Tuning a minibinder against a DUF306 domain

A methionine, its long, flexible side chain offered up from a strand, marked this site on a DUF306 domain-containing protein from Flavobacteriales. With another methionine, an isoleucine and a valine, it formed a greasy patch bordered by loops and lysines. Every structure and binding effect described here was computed by a predictive model, and none was measured at the bench.

The target sequence: MKKLITLWLCIACISVWGQSDESDQLDYGFNGIWNSGNVSLDSLHTCLEVKNGTLASFKMILMLNNGAKVLQFNEAGKCFSDKALEALKTCSEGTQVMFSEVMQVQDNGGRSKVKGKSYIVVQ

The starting binder, 69 residues long: SKYSAFRKYKIILQLIKKKFKDKKYSKEIQKNMDFLEDVFEKQEEDDDEEMANFAEKLLKNIYKILAKQ

In silico complex, binder last:
């Protein structure tokens, strides 16, 4: 009897795990890629893909020529400015594209920060 | 972890400026240094390994360029 109770408690402890609260937070994608990593720009999307909210603004940072040149773009909403699109069209394989200061719109009209992402251009 | 990396890189940037104080900085080098100082001043709270790795790469390239002049 005591051994069965002990096994049951061990099973209950295993099933009680710390769940993260990552449920319905805003997420975004760059050129169809939702996680940091490699991205192809062959069919460049003019906006970030967004789900579970509304993007208020973001900063895009390009590291060109293996870090010899850095470009920054402060964008309103989820879409790239013409200047940002032009820079993306001319960047080469190996360019790092970073998104930072990504801000979502809150229900109260304020803004809150969303985690940044980093991509490497391939092809 | 996070504060440690940016604090270290801030010190490294100061040392680079001191070592190369007599060099002529190109417009691009000055812009990149200003960018890094802004990053270090903000101490990004979601901080993140990606920004720290970016900063390290940029510091290395600044040093490399200045050392070749």
């Amino acid at each position: 009897m005591k051994k069965l109770i002990t096994l049951w408690l061990c099973i209950a402890c295993i099933s009680v795990w710390g769940q993260s609260d990552e449920s319905d937070q805003l997420d975004y994608g760059f050129n169809g890629i939702w996680n940091s990593g490699n991205v192809s720009l062959d069919s460049l999307h003019t906006c970030l893909e967004v789900k579970n909210g509304t993007l208020a603004s973001f900063k895009m940072i390009l590291m060109l020529n293996n870090g010899a040149k850095v470009l920054q773009f402060n964008e309103a909403g989820k879409c790239f400015s013409d200047k940002a699109l032009e820079a993306l069209k001319t960047c080469s394989e190996g360019t790092q594209v970073m998104f930072s200061e990504v801000m979502q719109v809150q229900d109260n009209g304020g803004r809150s920060k969303v985690k940044g992402k980093s991509y490497i251009v391939v092809q | 972890s996070k504060y440690s990396a940016f604090r270290k890189y801030k010190i490294i940037l100061q040392l680079i400026k001191k070592k190369f104080k007599d060099k002529k900085y190109s417009k691009e080098i000055q812009k990149n240094m200003d960018f890094l100082e802004d990053v270090f001043e903000k101490q990004e709270e979601d901080d993140d390994e990606e920004m720290a790795n970016f900063a390290e790469k940029l510091l290395k390239n600044i040093y490399k360029i200045l050392a070749k002049q």

The binder faced the target with its second and third helices. Its Phe35, Met51, Phe54 and Leu58 covered the patch, while the acidic loop between those helices reached target Lys113. Each step made one or more swaps in the reference, meaning the best design so far.

The first step swapped binder Asn32 to Ser in helix two and Glu50 to Ala in helix three. Asn32 had only grazed target Gly67 through Val70, and Glu50 had rested on target Ser118. For this pair, the model expected binding to rise sharply, and it became the reference. Ser32 hydrogen-bonded to the backbone of target Gly67, and Ala50 settled against target Met98 and Lys117. Smaller side chains may have let the helices seat better, though neither swap could be credited alone.

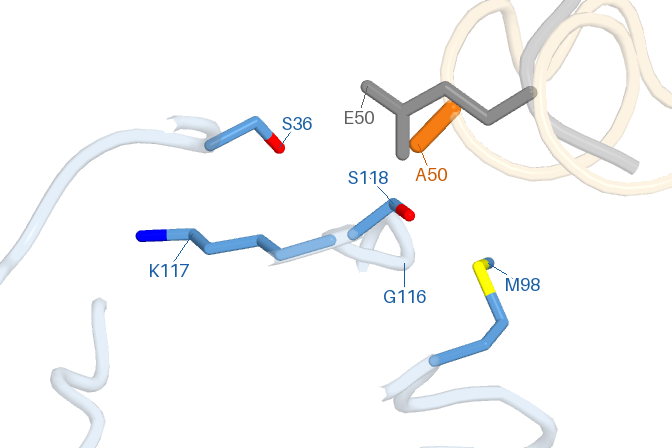
Binder Glu50 to Ala near target Met98, Lys117 and Ser118, with the old side chain gray, the new one orange and target residues blue. Only one of the repeated predictions is pictured each time, with dashes for its possible hydrogen bonds; the text counts only contacts that most of the models share.

Next came binder Gln43 to Asp in helix two and Phe54 to Ile in helix three. Gln43 had lacked a steady partner, whereas Phe54 had touched target Ile61, Met63, Gln96 and Met98. The variant was predicted to leave this binder far less able to bind the target. No reliable pose emerged, but a short, branched isoleucine plausibly could not cover what the ring had.

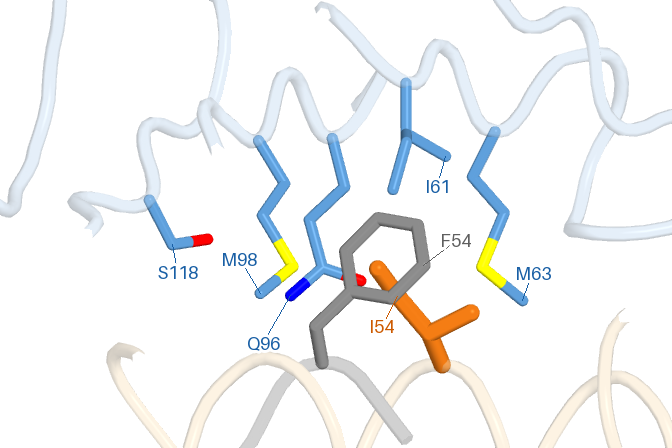
Binder Phe54 to Ile beside target Ile61, Met63, Gln96 and Met98.

Another step paired binder Phe35 to Ile with Phe54 to Leu. Phe35, in helix two, had lain against target Ile61, Val70 and Gln72, sharing Ile61 with Phe54. Predicted affinity for the pair: severely compromised. The model could not place the binder with confidence. Removing both rings probably left the patch poorly filled.

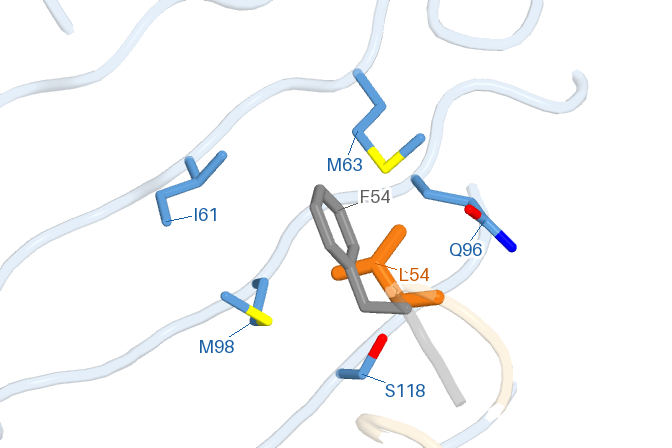
Binder Phe54 to Leu beside target Ile61, Met63, Gln96 and Met98.

In the binder's loop, Asp46 to Trp came with Asp48 to Asn. Asp46 had formed a salt bridge with target Lys113, and Asp48 a hydrogen bond to the backbone of target Gly116. So here was the deal: in the model, this variant bound much worse. Its pose was uncertain. Losing negative charge beside the target's lysines could have been responsible, as could the bulk of tryptophan.

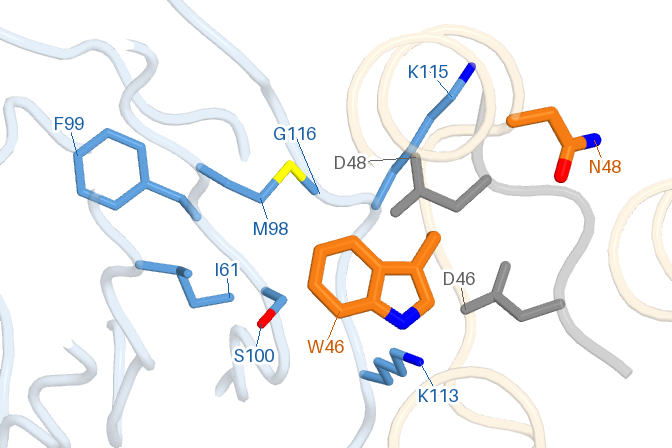
Binder Asp46 to Trp and Asp48 to Asn, laid onto the earlier pose, near target Lys113, Lys115 and Gly116.

Binder Glu28 to Asp shortened a helix-two side chain that had leaned on target Lys69. The variant was predicted to engage the target more strongly than the reference did, and it was kept. Asp28 still touched Lys69, and binder Glu44 gained a salt bridge to target Lys113. The shorter acid may have adjusted the binder's seating, but the local contacts did not explain the gain.

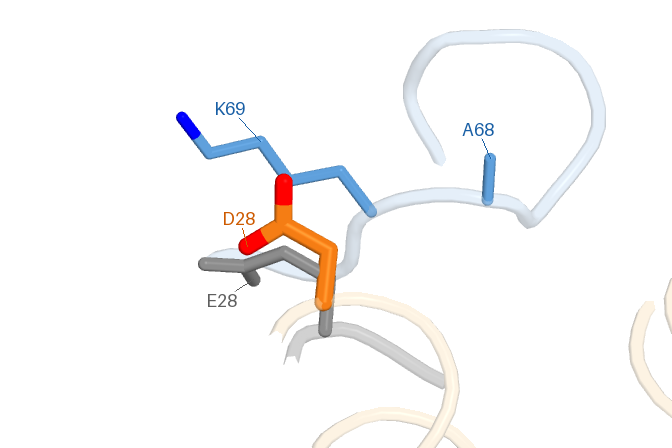
Binder Glu28 to Asp beside target Ala68 and Lys69.

Binder Leu58 to Ile altered a helix-three residue that had touched target Met63, Gly67 and Val70. For this swap, the model expected binding to fall steeply. Ile58 kept Met63 and Gly67 but lost Val70, and a new backbone hydrogen bond between binder Ile29 and target Ala68 did not compensate. Isoleucine is as large and greasy as leucine but branches nearer the backbone, so shape probably mattered.

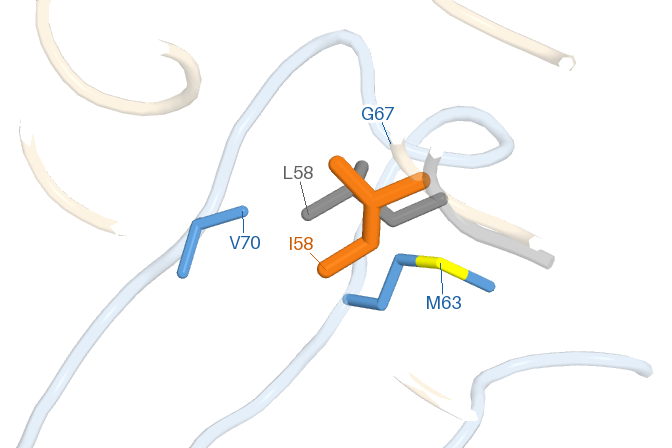
Binder Leu58 to Ile beside target Met63, Gly67 and Val70.

Binder Phe54 to Leu then returned, alongside Asn61 to Arg in the same helix. Phe54 had covered the methionine patch, and Asn61 had rested on target Asn66 and hydrogen-bonded to its backbone. The model judged this variant much less able to bind the target. It gave no trustworthy pose, so the idea that both footholds were disturbed remained an inference.

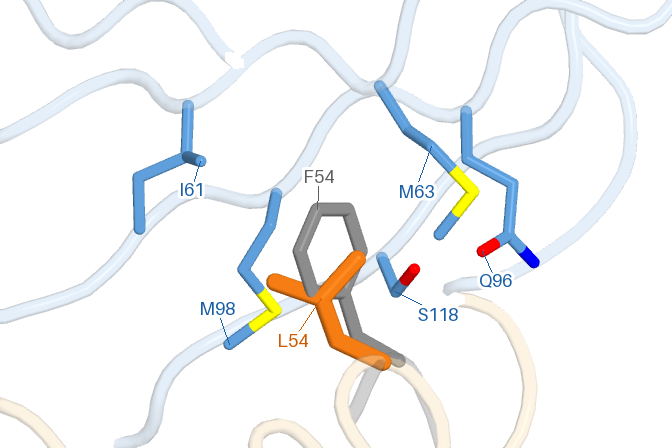
Binder Phe54 to Leu, laid onto the earlier pose, near target Ile61, Met63 and Met98.

Over in helix one, binder Arg7 to Lys changed a residue with no lasting target contact. Predicted affinity: essentially unaltered, and the reference stayed. Lys7 also stood clear of the target, as suited a neutral result for a charge-preserving swap, although the bridge from binder Glu44 to target Lys113 disappeared.

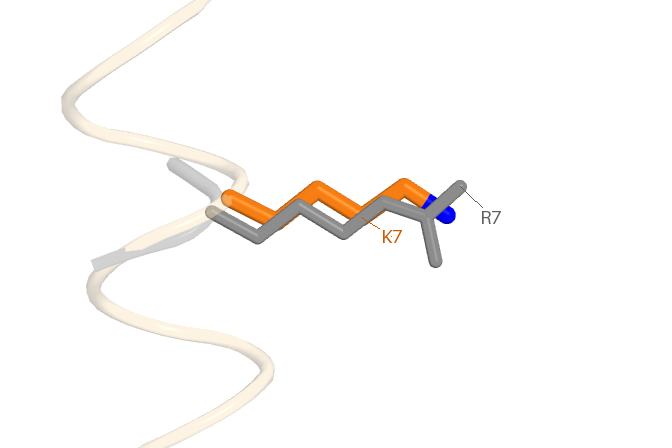
Binder Arg7 to Lys, with no target residue near enough to draw.

Then binder Phe54 to Leu was tried alone, removing the ring that had spanned target Ile61, Met63, Gln96 and Met98. Here was the deal this time: it was predicted to bind worse. Leu54 kept the other partners but lost Ile61, and contacts around target Gly67 and Ala68 rearranged. Leucine apparently lacked the ring's reach. The penalty was milder than in the paired steps, suggesting that Phe35 to Ile and Asn61 to Arg had added harm.

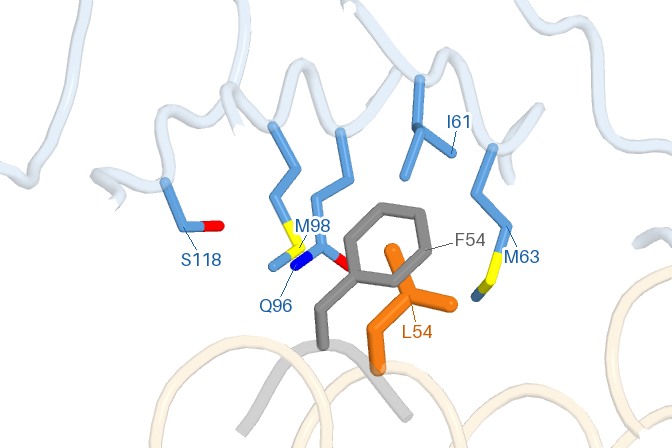
Binder Phe54 to Leu among target Ile61, Met63, Gln96 and Met98.

Binder Ile29 to Leu changed a helix-two residue that had sat against target Ala68. In the model, this variant engaged the target more strongly than the reference did, and replaced it. The backbone of Leu29 hydrogen-bonded to that of Ala68, and binder Ser32 gained a bond to the backbone of target Val70. Moving the branch outward may have let the helix approach this strand more closely.

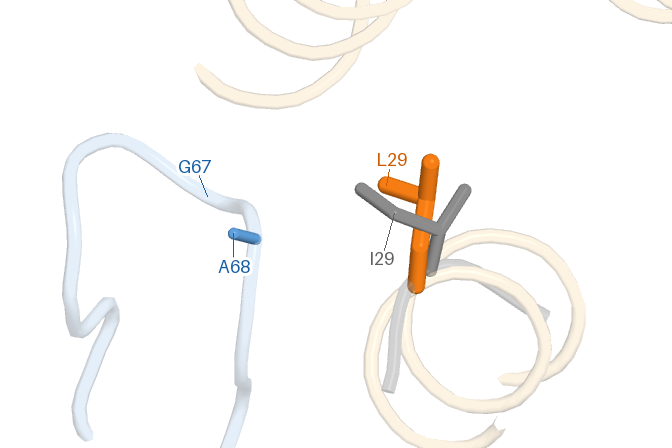
Binder Ile29 to Leu beside target Gly67 and Ala68.

Binder Glu44 to Gln neutralized a loop residue that had paired with target Lys113. The model expected binding to hold, and the swap was not carried forward. Gln44 found no regular partner, so that salt bridge had probably contributed little, as is common for charge pairs exposed to water.

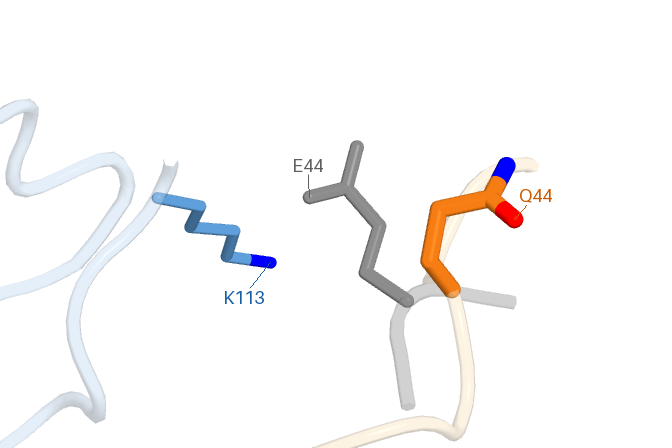
Binder Glu44 to Gln near target Lys113.

The next step combined binder Gln43 to Tyr with Ala55 to Ser in helix three. Neither old residue had consistently touched the target. The variant was predicted to leave the binder better able to bind, and both swaps joined the reference. Tyr43 hydrogen-bonded to target Glu101 and Lys113 and lay against that lysine, while binder Asp46 and Asp47 picked up salt bridges to target Lys113 and Lys115, respectively. Ser55 had no steady contact, making tyrosine the likelier contributor, though it was never tested alone.

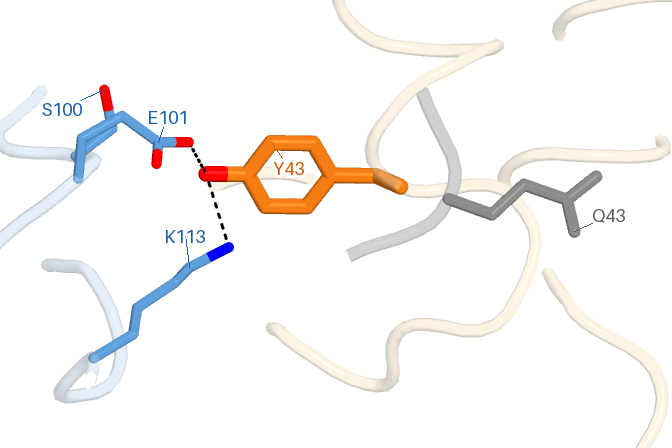
Binder Gln43 to Tyr beside target Ser100, Glu101 and Lys113.

Binder Asp47 to Pro replaced the loop's partner for target Lys115. Predicted affinity: heavily compromised. Pro47 held no contact, the binder shifted, and its Tyr43 lost hold of target Glu101 and Lys113. Proline both removed a charge and constrained the backbone, which may have spread the damage.

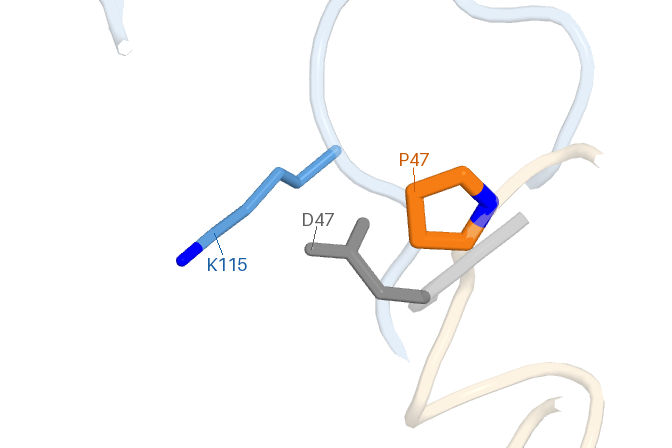
Binder Asp47 to Pro near target Lys115.

Binder Tyr43 to Asn came with Glu45 to Asp. Tyr43 had reached target Glu101 and Lys113, while Glu45, in the loop, had no fixed partner. The deal here was that the variant bound worse in the model. Asn43 still hydrogen-bonded to Lys113 but no longer lay against it or reached Glu101, suggesting that tyrosine's length and ring had been useful. Asp45 remained unengaged.

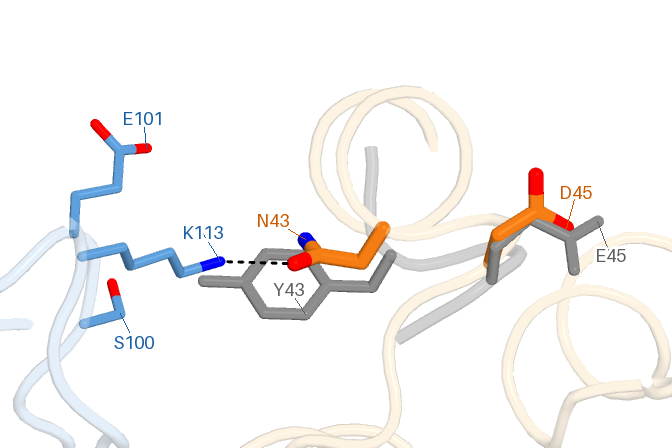
Binder Tyr43 to Asn and Glu45 to Asp near target Glu101 and Lys113.

Binder Asp46 to Gln was paired with Ile65 to Tyr in helix three. Asp46 had bridged to target Lys113, and Ile65 had touched target Ala68. The variant was predicted to engage the target less strongly than the reference did. Gln46 made a hydrogen bond to Lys113, and Tyr65 still met Ala68. The lost charge pairing was a plausible cause, but the bulkier tyrosine could not be excluded.

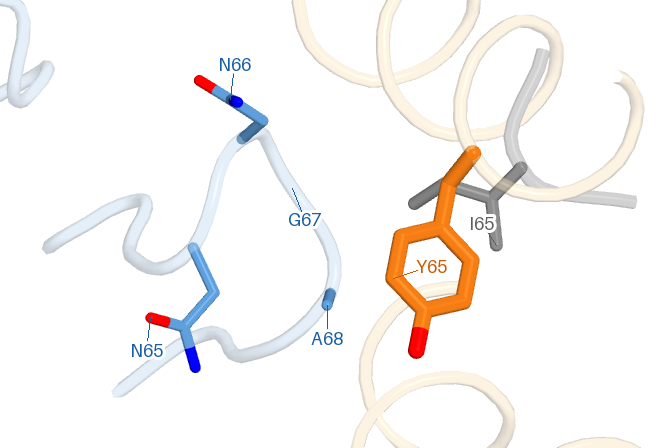
Binder Ile65 to Tyr beside target Asn65, Asn66, Gly67 and Ala68.

Binder Ser32 to Asn was tried with Glu45 to Asp. Ser32 had hydrogen-bonded to the backbones of target Gly67 and Val70, and Glu45 had been free. For this pair, the model expected binding to fall sharply. Asp45 stayed free, while Asn32 bonded to the backbones of target Gly67 and Ala68 and pressed on Val70. Binder Asp28, Leu29 and Phe35 lost their respective contacts with target Lys69, Ala68 and Val70, as though the larger side chain had wedged the helix away.

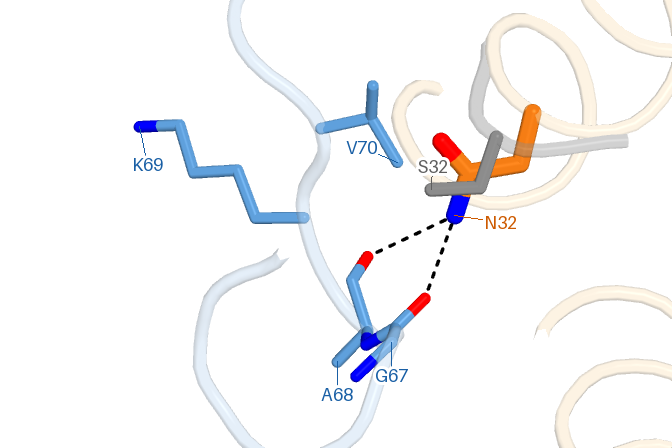
Binder Ser32 to Asn beside target Gly67, Ala68, Lys69 and Val70.

The best design overall carried Glu28 to Asp, Ile29 to Leu, Asn32 to Ser, Gln43 to Tyr, Glu50 to Ala and Ala55 to Ser. It had a confidently modelled interface and was predicted to bind far better than the start.

Its sequence: SKYSAFRKYKIILQLIKKKFKDKKYSKDLQKSMDFLEDVFEKYEEDDDEAMANFSEKLLKNIYKILAKQ

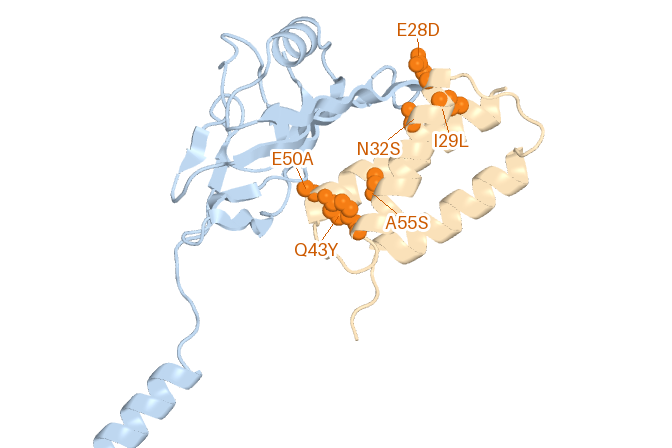
The whole final complex, with the target pale blue, the binder pale orange and side chains that differ from the start as orange spheres.

So what did this target want? Over its Ile61, Met63, Val70 and Met98, the predictions favored well-shaped hydrophobic side chains on the binder: an aromatic ring at 54, probably another at 35, and leucine at 58. Along target Asn66 to Val70, they favored backbone hydrogen bonds from the binder's Leu29, small Ser32 and probably Asn61, with a short acid at 28. Beside target Met98, a small residue at binder position 50 appeared to suit.

Around target Glu101, Lys113 and Lys115, the predictions favored a binder tyrosine at 43 and an acidic loop at 46 to 48, while the charge at 44 seemed dispensable. They argued against shrinking the central rings, branching near the backbone at 29 or 58, enlarging 32, and stiffening or neutralizing that run of aspartates.